# Reshaping a nanobody against a Lachnospiraceae protein

The starting design is a 126-residue nanobody with this sequence: QVQLVESGGGLVQAGGSLRLSCAASGRTSSIYNVGWFRQAPGKEREIVGAIRLSGDTIYYADSVRGRVTISRDYAQNTVYLQMNSLKPEDTAVYYCAALVTDEVILNDPDLPNYYWGQGTQVTVSS

Its target is an AMP-dependent synthetase/ligase domain-containing protein from Lachnospiraceae, possibly just one domain of it: MVRKKIGVVMETIQEKIEKSFKENSPRIAIKKGEKNTTYSELYNEVKILSFNISNVWPEQRKYLLVWCDEIENTIKALLACLLSNNIAIPISKDYTEERIQHLQETYTIDGILVDRDKKMVLKILDF

This is the structural model for those sequences.
Amino acid sequence: MVRKKIGVVMETIQEKIEKSFKENSPRIAIKKGEKNTTYSELYNEVKILSFNISNVWPEQRKYLLVWCDEIENTIKALLACLLSNNIAIPISKDYTEERIQHLQETYTIDGILVDRDKKMVLKILDF
Amino acid sequence: QVQLVESGGGLVQAGGSLRLSCAASGRTSSIYNVGWFRQAPGKEREIVGAIRLSGDTIYYADSVRGRVTISRDYAQNTVYLQMNSLKPEDTAVYYCAALVTDEVILNDPDLPNYYWGQGTQVTVSS
């Protein structure tokens, strides 16, 4: 049922996201303090993240925990996973390393995305 | 601590074939994957294909699928890219790159966690 509805006439989520970036390019997408980020600027940042994830795993369909302190970075990571055709699993920034270890033991988790001092870092778990 | 050297580039006519080599030296046991990339003048670098050294997974980009083959020689620590049915749009500098760390800085377009070769020019004439 859901697969049929998705496959008939509707755009994929990736296609909708890219269309939205194109249609809103000069508009403000994120306001944080005195800093405004336009849709064009956000898209450029997300494209870099998406490209670099794809270079690690060009086969796609990887399960990635998103463990970011800043909501802006969570948004960027979720979008980067979507554009690189990978599965994002957002978790609270308050998760402990022990809790994450239990997730890895229960589920197949291929990597972890973390924000760290203005960097977005991918930790590869099957290394 | 890993060094990569590409070789095998050159001038070839459309429809021809070329085999590129990526020779790795140094701490090669730490390599997670080896990727082949290419960059044409004025274009962004793009992946051509990759091999993950654990699990034997090989990937080919759609733009070259069916025309390239990746293989490796474990004894010589060399990864090969066999390219067939070459087209003028395959003209580019070809690079191999190795990922040797389990952390990657994603917001840097230059992929600083990879070790890169110097590149080898492939020119396909019509």

Numbering runs sequentially along each chain, not by an antibody scheme. The nanobody's CDR3 loop lies along a target strand, pairing backbones with M120, L122 and I124, while its L106 sits between that strand and a helix. In CDR1, Y32 and N33 reach the target's V56, W57 and D126. CDR2 and the framework meet the target around N55, P58 and E59.

Every structure and outcome here is computed, and nothing has been measured at the bench. Each candidate carries swaps in the nanobody and is compared with the working design, the best so far.

Candidate 1. What comes of Y to R at position 32, Y to F at 59 and I to L at 105? Prediction: affinity falls sharply. Y32 hydrogen-bonds to the target's W57 and D126 and rests against I124 and F127, whereas arginine only grazes D126. The other swaps keep their contacts, making the lost ring a likely but unproven cause.

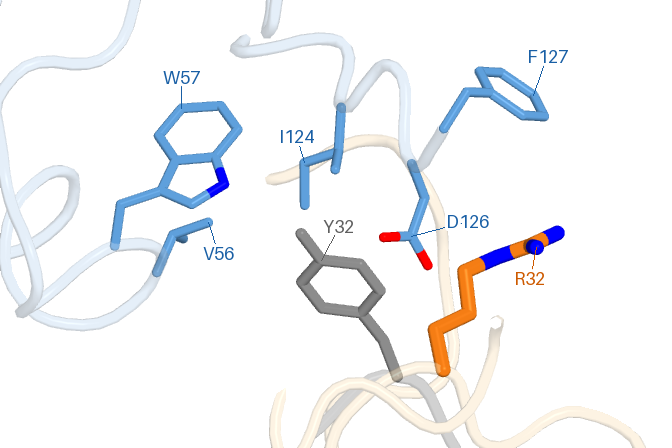
Y to R at position 32 near target W57, I124, D126 and F127, with the old side chain gray, the new one orange and target residues blue. Here and below, any dashes link polar atoms that lie close in one sampled model; the description keeps to bonds found in a majority of the models.

Candidate 2. How does N to M at position 107, in CDR3, fare? Prediction: computed binding goes down. Asparagine hydrogen-bonds to the backbone of target K118 and M120. Methionine cannot donate such bonds and leans on the target's E45 and L49 instead, apparently a poor trade.

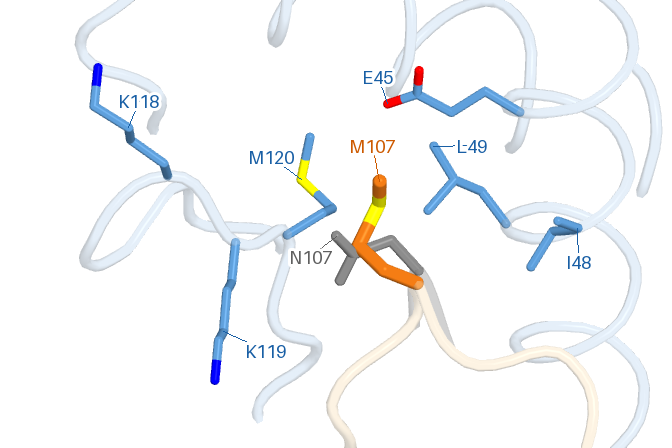
N to M at position 107, with target E45, L49, K118 and M120.

Candidate 3. What about Y to V at position 32 alone? Prediction: the modelled interaction gets much weaker. Valine makes no lasting target contact, and the nanobody's N33, R52 and L99 lose contacts too. Tyrosine's reach, ring and hydroxyl seem to steady this whole side of the interface.

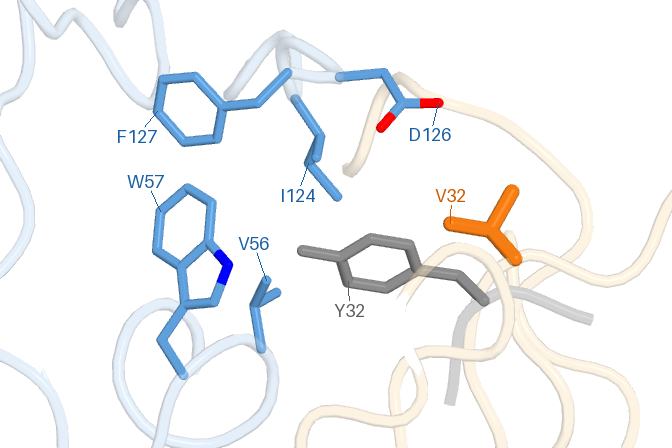
Y to V at position 32, with target W57, I124, D126 and F127.

Candidate 4. What does L to D at position 106 do? Prediction: the swap is strongly disfavored by the calculation. Leucine nestles among the target's L49, I53, M120 and L122, and its backbone bonds to N52 and M120. Aspartate holds none of these contacts, probably because burying a charge among greasy side chains is costly.

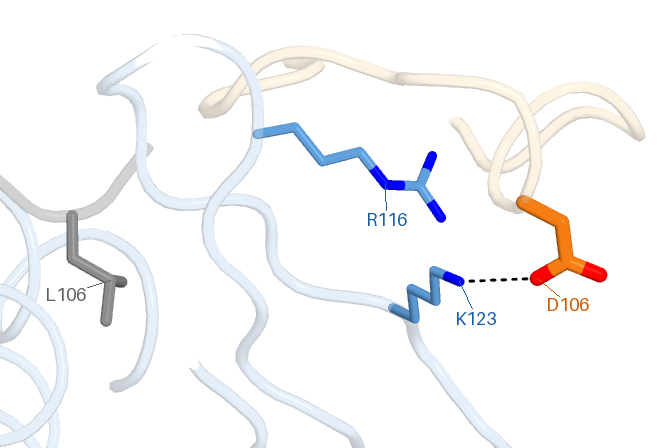
L to D at position 106 near target R116 and K123, with the old binder laid onto the new pose.

Candidate 5. And L to G at position 106? Prediction: affinity falls. Glycine keeps the backbone bonds to target N52 and M120 but has no side chain to fill the pocket. The loss is smaller than with aspartate, suggesting that this site tolerates a gap better than a charge.

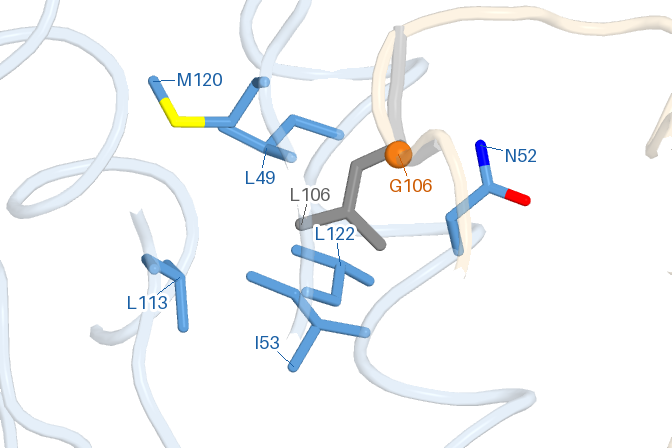
L to G at position 106, with target L49, N52, I53, M120 and L122.

Candidate 6. What follows from Y to W at position 32, Y to M at 59 and V to M at 104? Prediction: computed binding goes down. Tryptophan still touches the target's I124 and F127 but lacks tyrosine's hydrogen bonds. The nanobody's M59 reaches more target residues than Y59 does, and M104 keeps its backbone pairing. The missing hydrogen bonds may matter, though no swap is isolated.

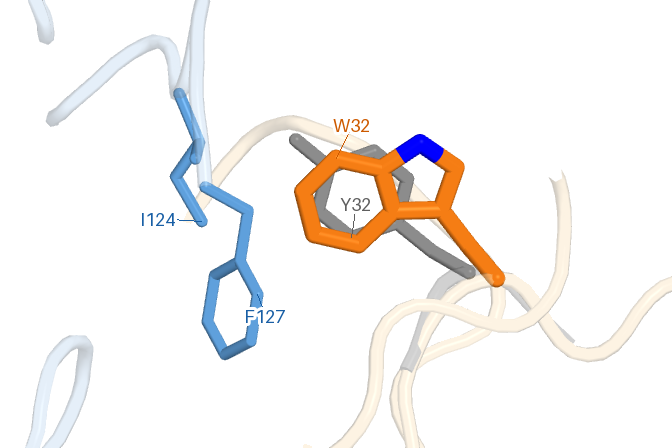
Y to W at position 32 near target I124 and F127, with the old binder laid onto the new pose.

Candidate 7. What happens with Y to W at position 114, in CDR3? Prediction: the modelled interaction gets stronger. Tyrosine only brushes the target's N55 and V56, while tryptophan settles against both, plausibly because its larger ring spans the gap. The nanobody's R52 also gains a hydrogen bond to the target's V56 backbone. This becomes the working design.

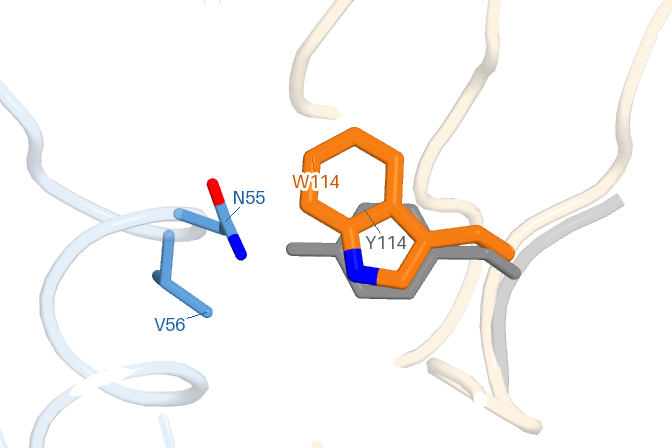
Y to W at position 114, with target N55 and V56.

Candidate 8. How do Y to Q at position 32, E to D at 103 and L to H at 111 fare? Prediction: affinity falls steeply. In the working design, E103 forms salt bridges with target R116 and K123, L111 lies against target F51 and N52, and Y32 keeps its starting contacts. The candidate cannot be placed reliably, so contacts cannot explain the drop.

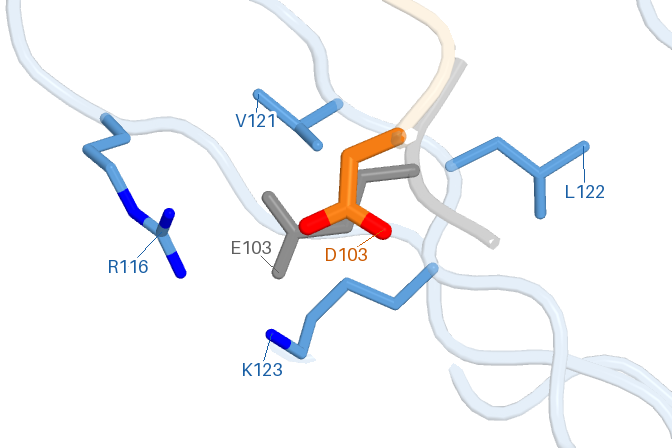
E to D at position 103, with target R116, V121, L122 and K123.

Candidate 9. What about Y to W at position 32, E to D at 103 and L to Q at 111? Prediction: the set is expected to impair binding severely. Aspartate keeps both salt bridges. Tryptophan again lacks tyrosine's hydrogen bonds, and polar glutamine gives up leucine's hold on target F51 and N52. Positions 32 and 111 are therefore the likelier causes.

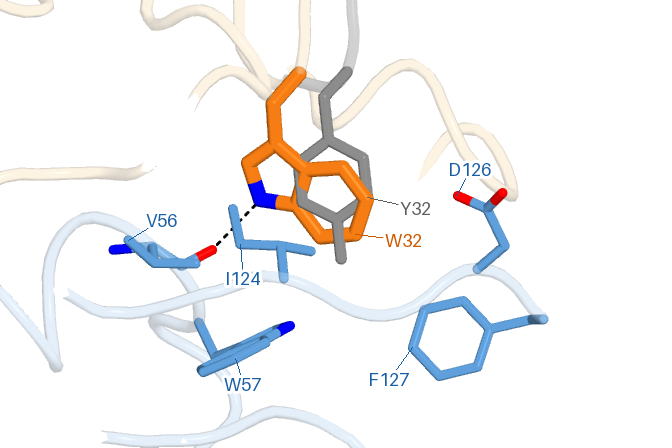
Y to W at position 32, with target V56, W57, I124, D126 and F127.

Candidate 10. What results from L to E at position 99, L to G at 106 and N to L at 107? Prediction: computed binding drops a long way. No dependable pose emerges. The swaps put a charge where leucine touches target V56, remove the pocket-filling side chain and discard the amide that bonds to target M120. Any of these could contribute.

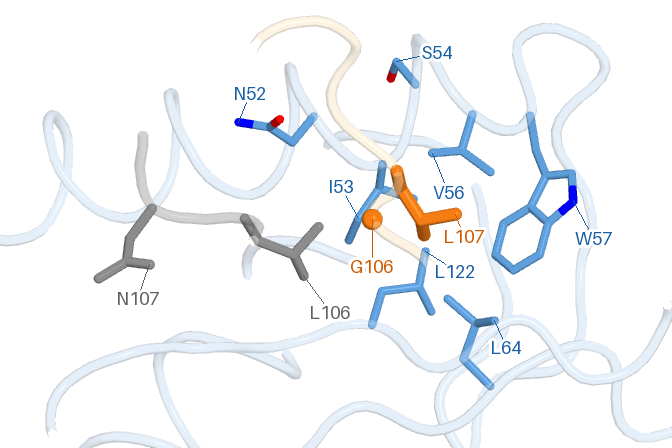
L to G at position 106 and N to L at 107 near target N52, I53 and L122, with the candidate laid onto the earlier design's pose.

Candidate 11. What does W to F at position 114 do? Prediction: the modelled interaction gets weaker. Phenylalanine still meets target N55 and V56, so local contacts explain little, though the nanobody's R52 loses its bond to V56 and its E103 loses the salt bridge to K123. With tyrosine also trailing tryptophan, ring size may be what counts.

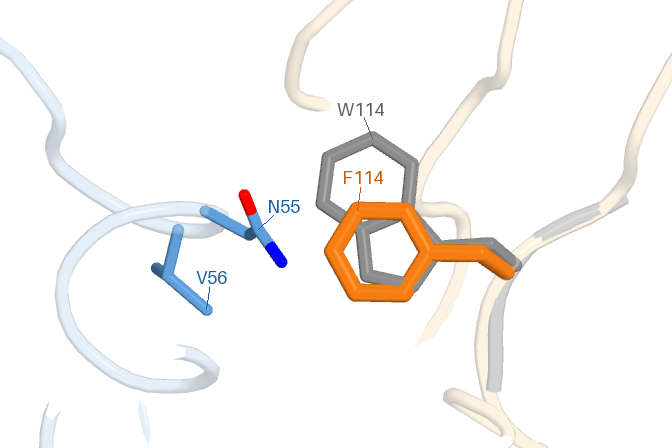
W to F at position 114, with target N55 and V56.

Candidate 12. How about N to Q at position 33, D to N at 102 and P to T at 112? Prediction: affinity rises. Glutamine preserves the hydrogen bond to the target's V56 backbone. N102 trades a salt bridge with target K123 for an extra hydrogen bond to the I124 backbone, and position 112 stays clear of the target. The nanobody's R52 gains a salt bridge to D126, while its Y32 loses the bond to W57. No single swap can take the credit, and all three enter the working design.

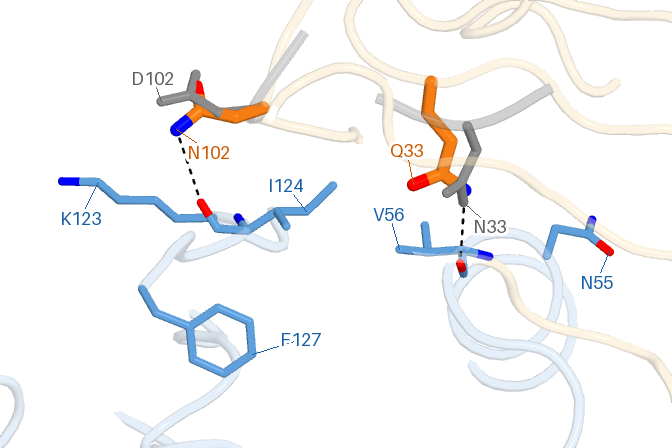
D to N at position 102 and N to Q at 33, with target V56, K123 and I124.

Candidate 13. What comes of S to A at position 54, N to F at 107 and D to E at 108? Prediction: the calculation heavily disfavors the combination. Alanine loses serine's hydrogen bond to target D126, and glutamate loses the backbone bond to target N52. Phenylalanine spreads onto the target's E45 and L49 but drops the bond to M120. Added packing apparently does not repay the lost hydrogen bonds.

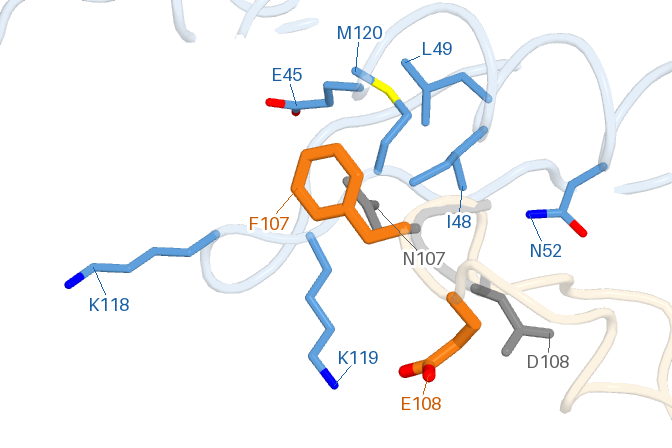
N to F at position 107 and D to E at 108, with target E45, L49, N52, K119 and M120.

Candidate 14. What happens with E to I at position 103? Prediction: computed binding is essentially unchanged. Isoleucine gives up the salt bridge to target R116 but still lies against K123, so the charge pair seems dispensable. The working design keeps E103.

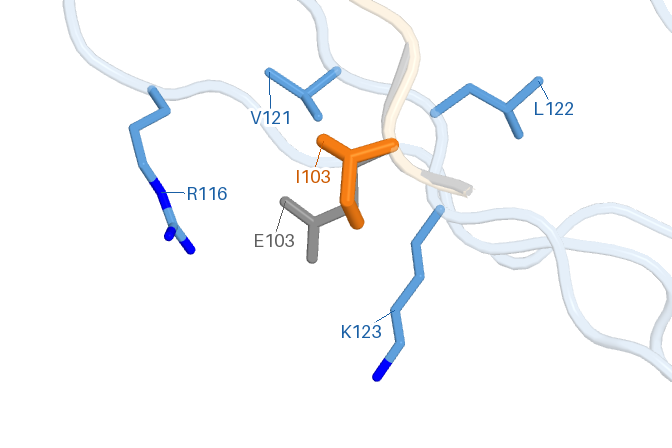
E to I at position 103, with target R116 and K123.

Candidate 15. How do Y to N at position 32, Q to V at 33 and L to F at 106 fare? Prediction: affinity falls greatly. With no trustworthy pose, the causes are guesses. The swaps remove the ring beside target I124 and the amide that bonds to target V56, and phenylalanine may crowd leucine's pocket.

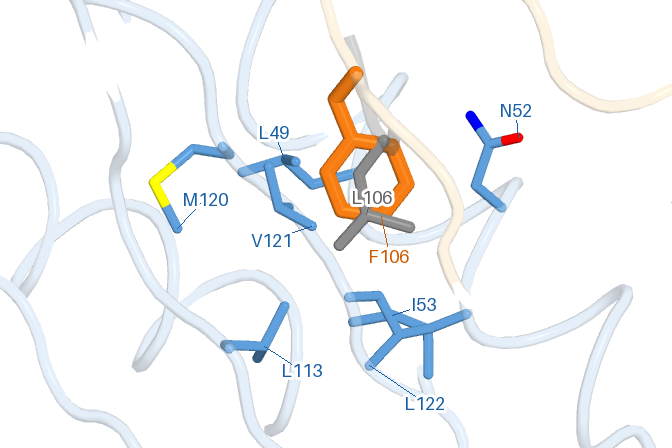
L to F at position 106, with target L49, I53, M120 and L122.

Candidate 16. What does Q to A at position 33 do? Prediction: the modelled interaction gets far weaker. Alanine cannot make glutamine's hydrogen bond to the target's V56 backbone. Contacts also shift elsewhere, with the nanobody's Y59 leaving target W57 and its R65 leaving target E59. An amide here appears to help hold the pose.

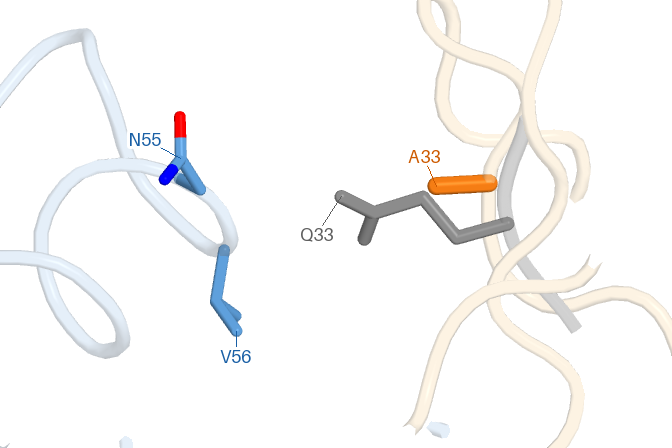
Q to A at position 33, with target N55 and V56.

The best design overall is candidate 12, with a confidently modelled interface and predicted binding far above the start. It carries N to Q at position 33, D to N at 102, P to T at 112 and Y to W at 114: QVQLVESGGGLVQAGGSLRLSCAASGRTSSIYQVGWFRQAPGKEREIVGAIRLSGDTIYYADSVRGRVTISRDYAQNTVYLQMNSLKPEDTAVYYCAALVTNEVILNDPDLTNWYWGQGTQVTVSS

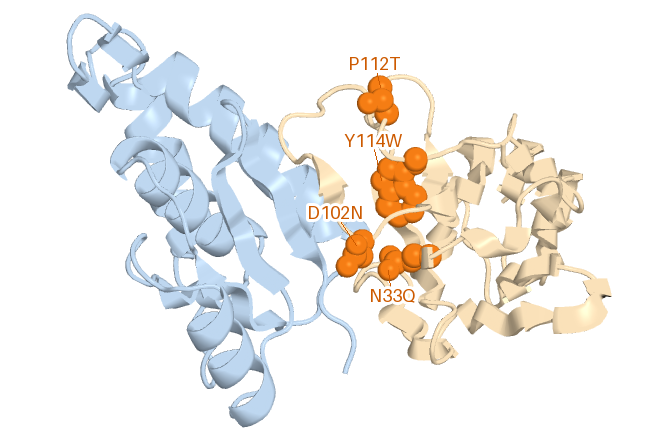
The final complex, with the target pale blue, the binder pale orange and side chains that differ from the start as orange spheres.

For this target, the predictions favor a CDR3 that pairs backbones with the strand from M120 to I124 and sets a leucine, at binder position 106, into the hydrophobic pocket beside it. They favor tyrosine at binder position 32 against target I124 and D126, an amide at 33 for the target's V56 backbone, and asparagine at 107 for the target's M120 backbone. Tryptophan is the best ring tried at 114, beside target N55. Binder position 103 can do without its charge, while the support for N102 and T112 comes only from a combined change.

The calculations argue against charging or emptying the pocket at binder position 106, shrinking the side chains at 32 or 33, and trading the hydrogen bonding at 107 for hydrophobic bulk.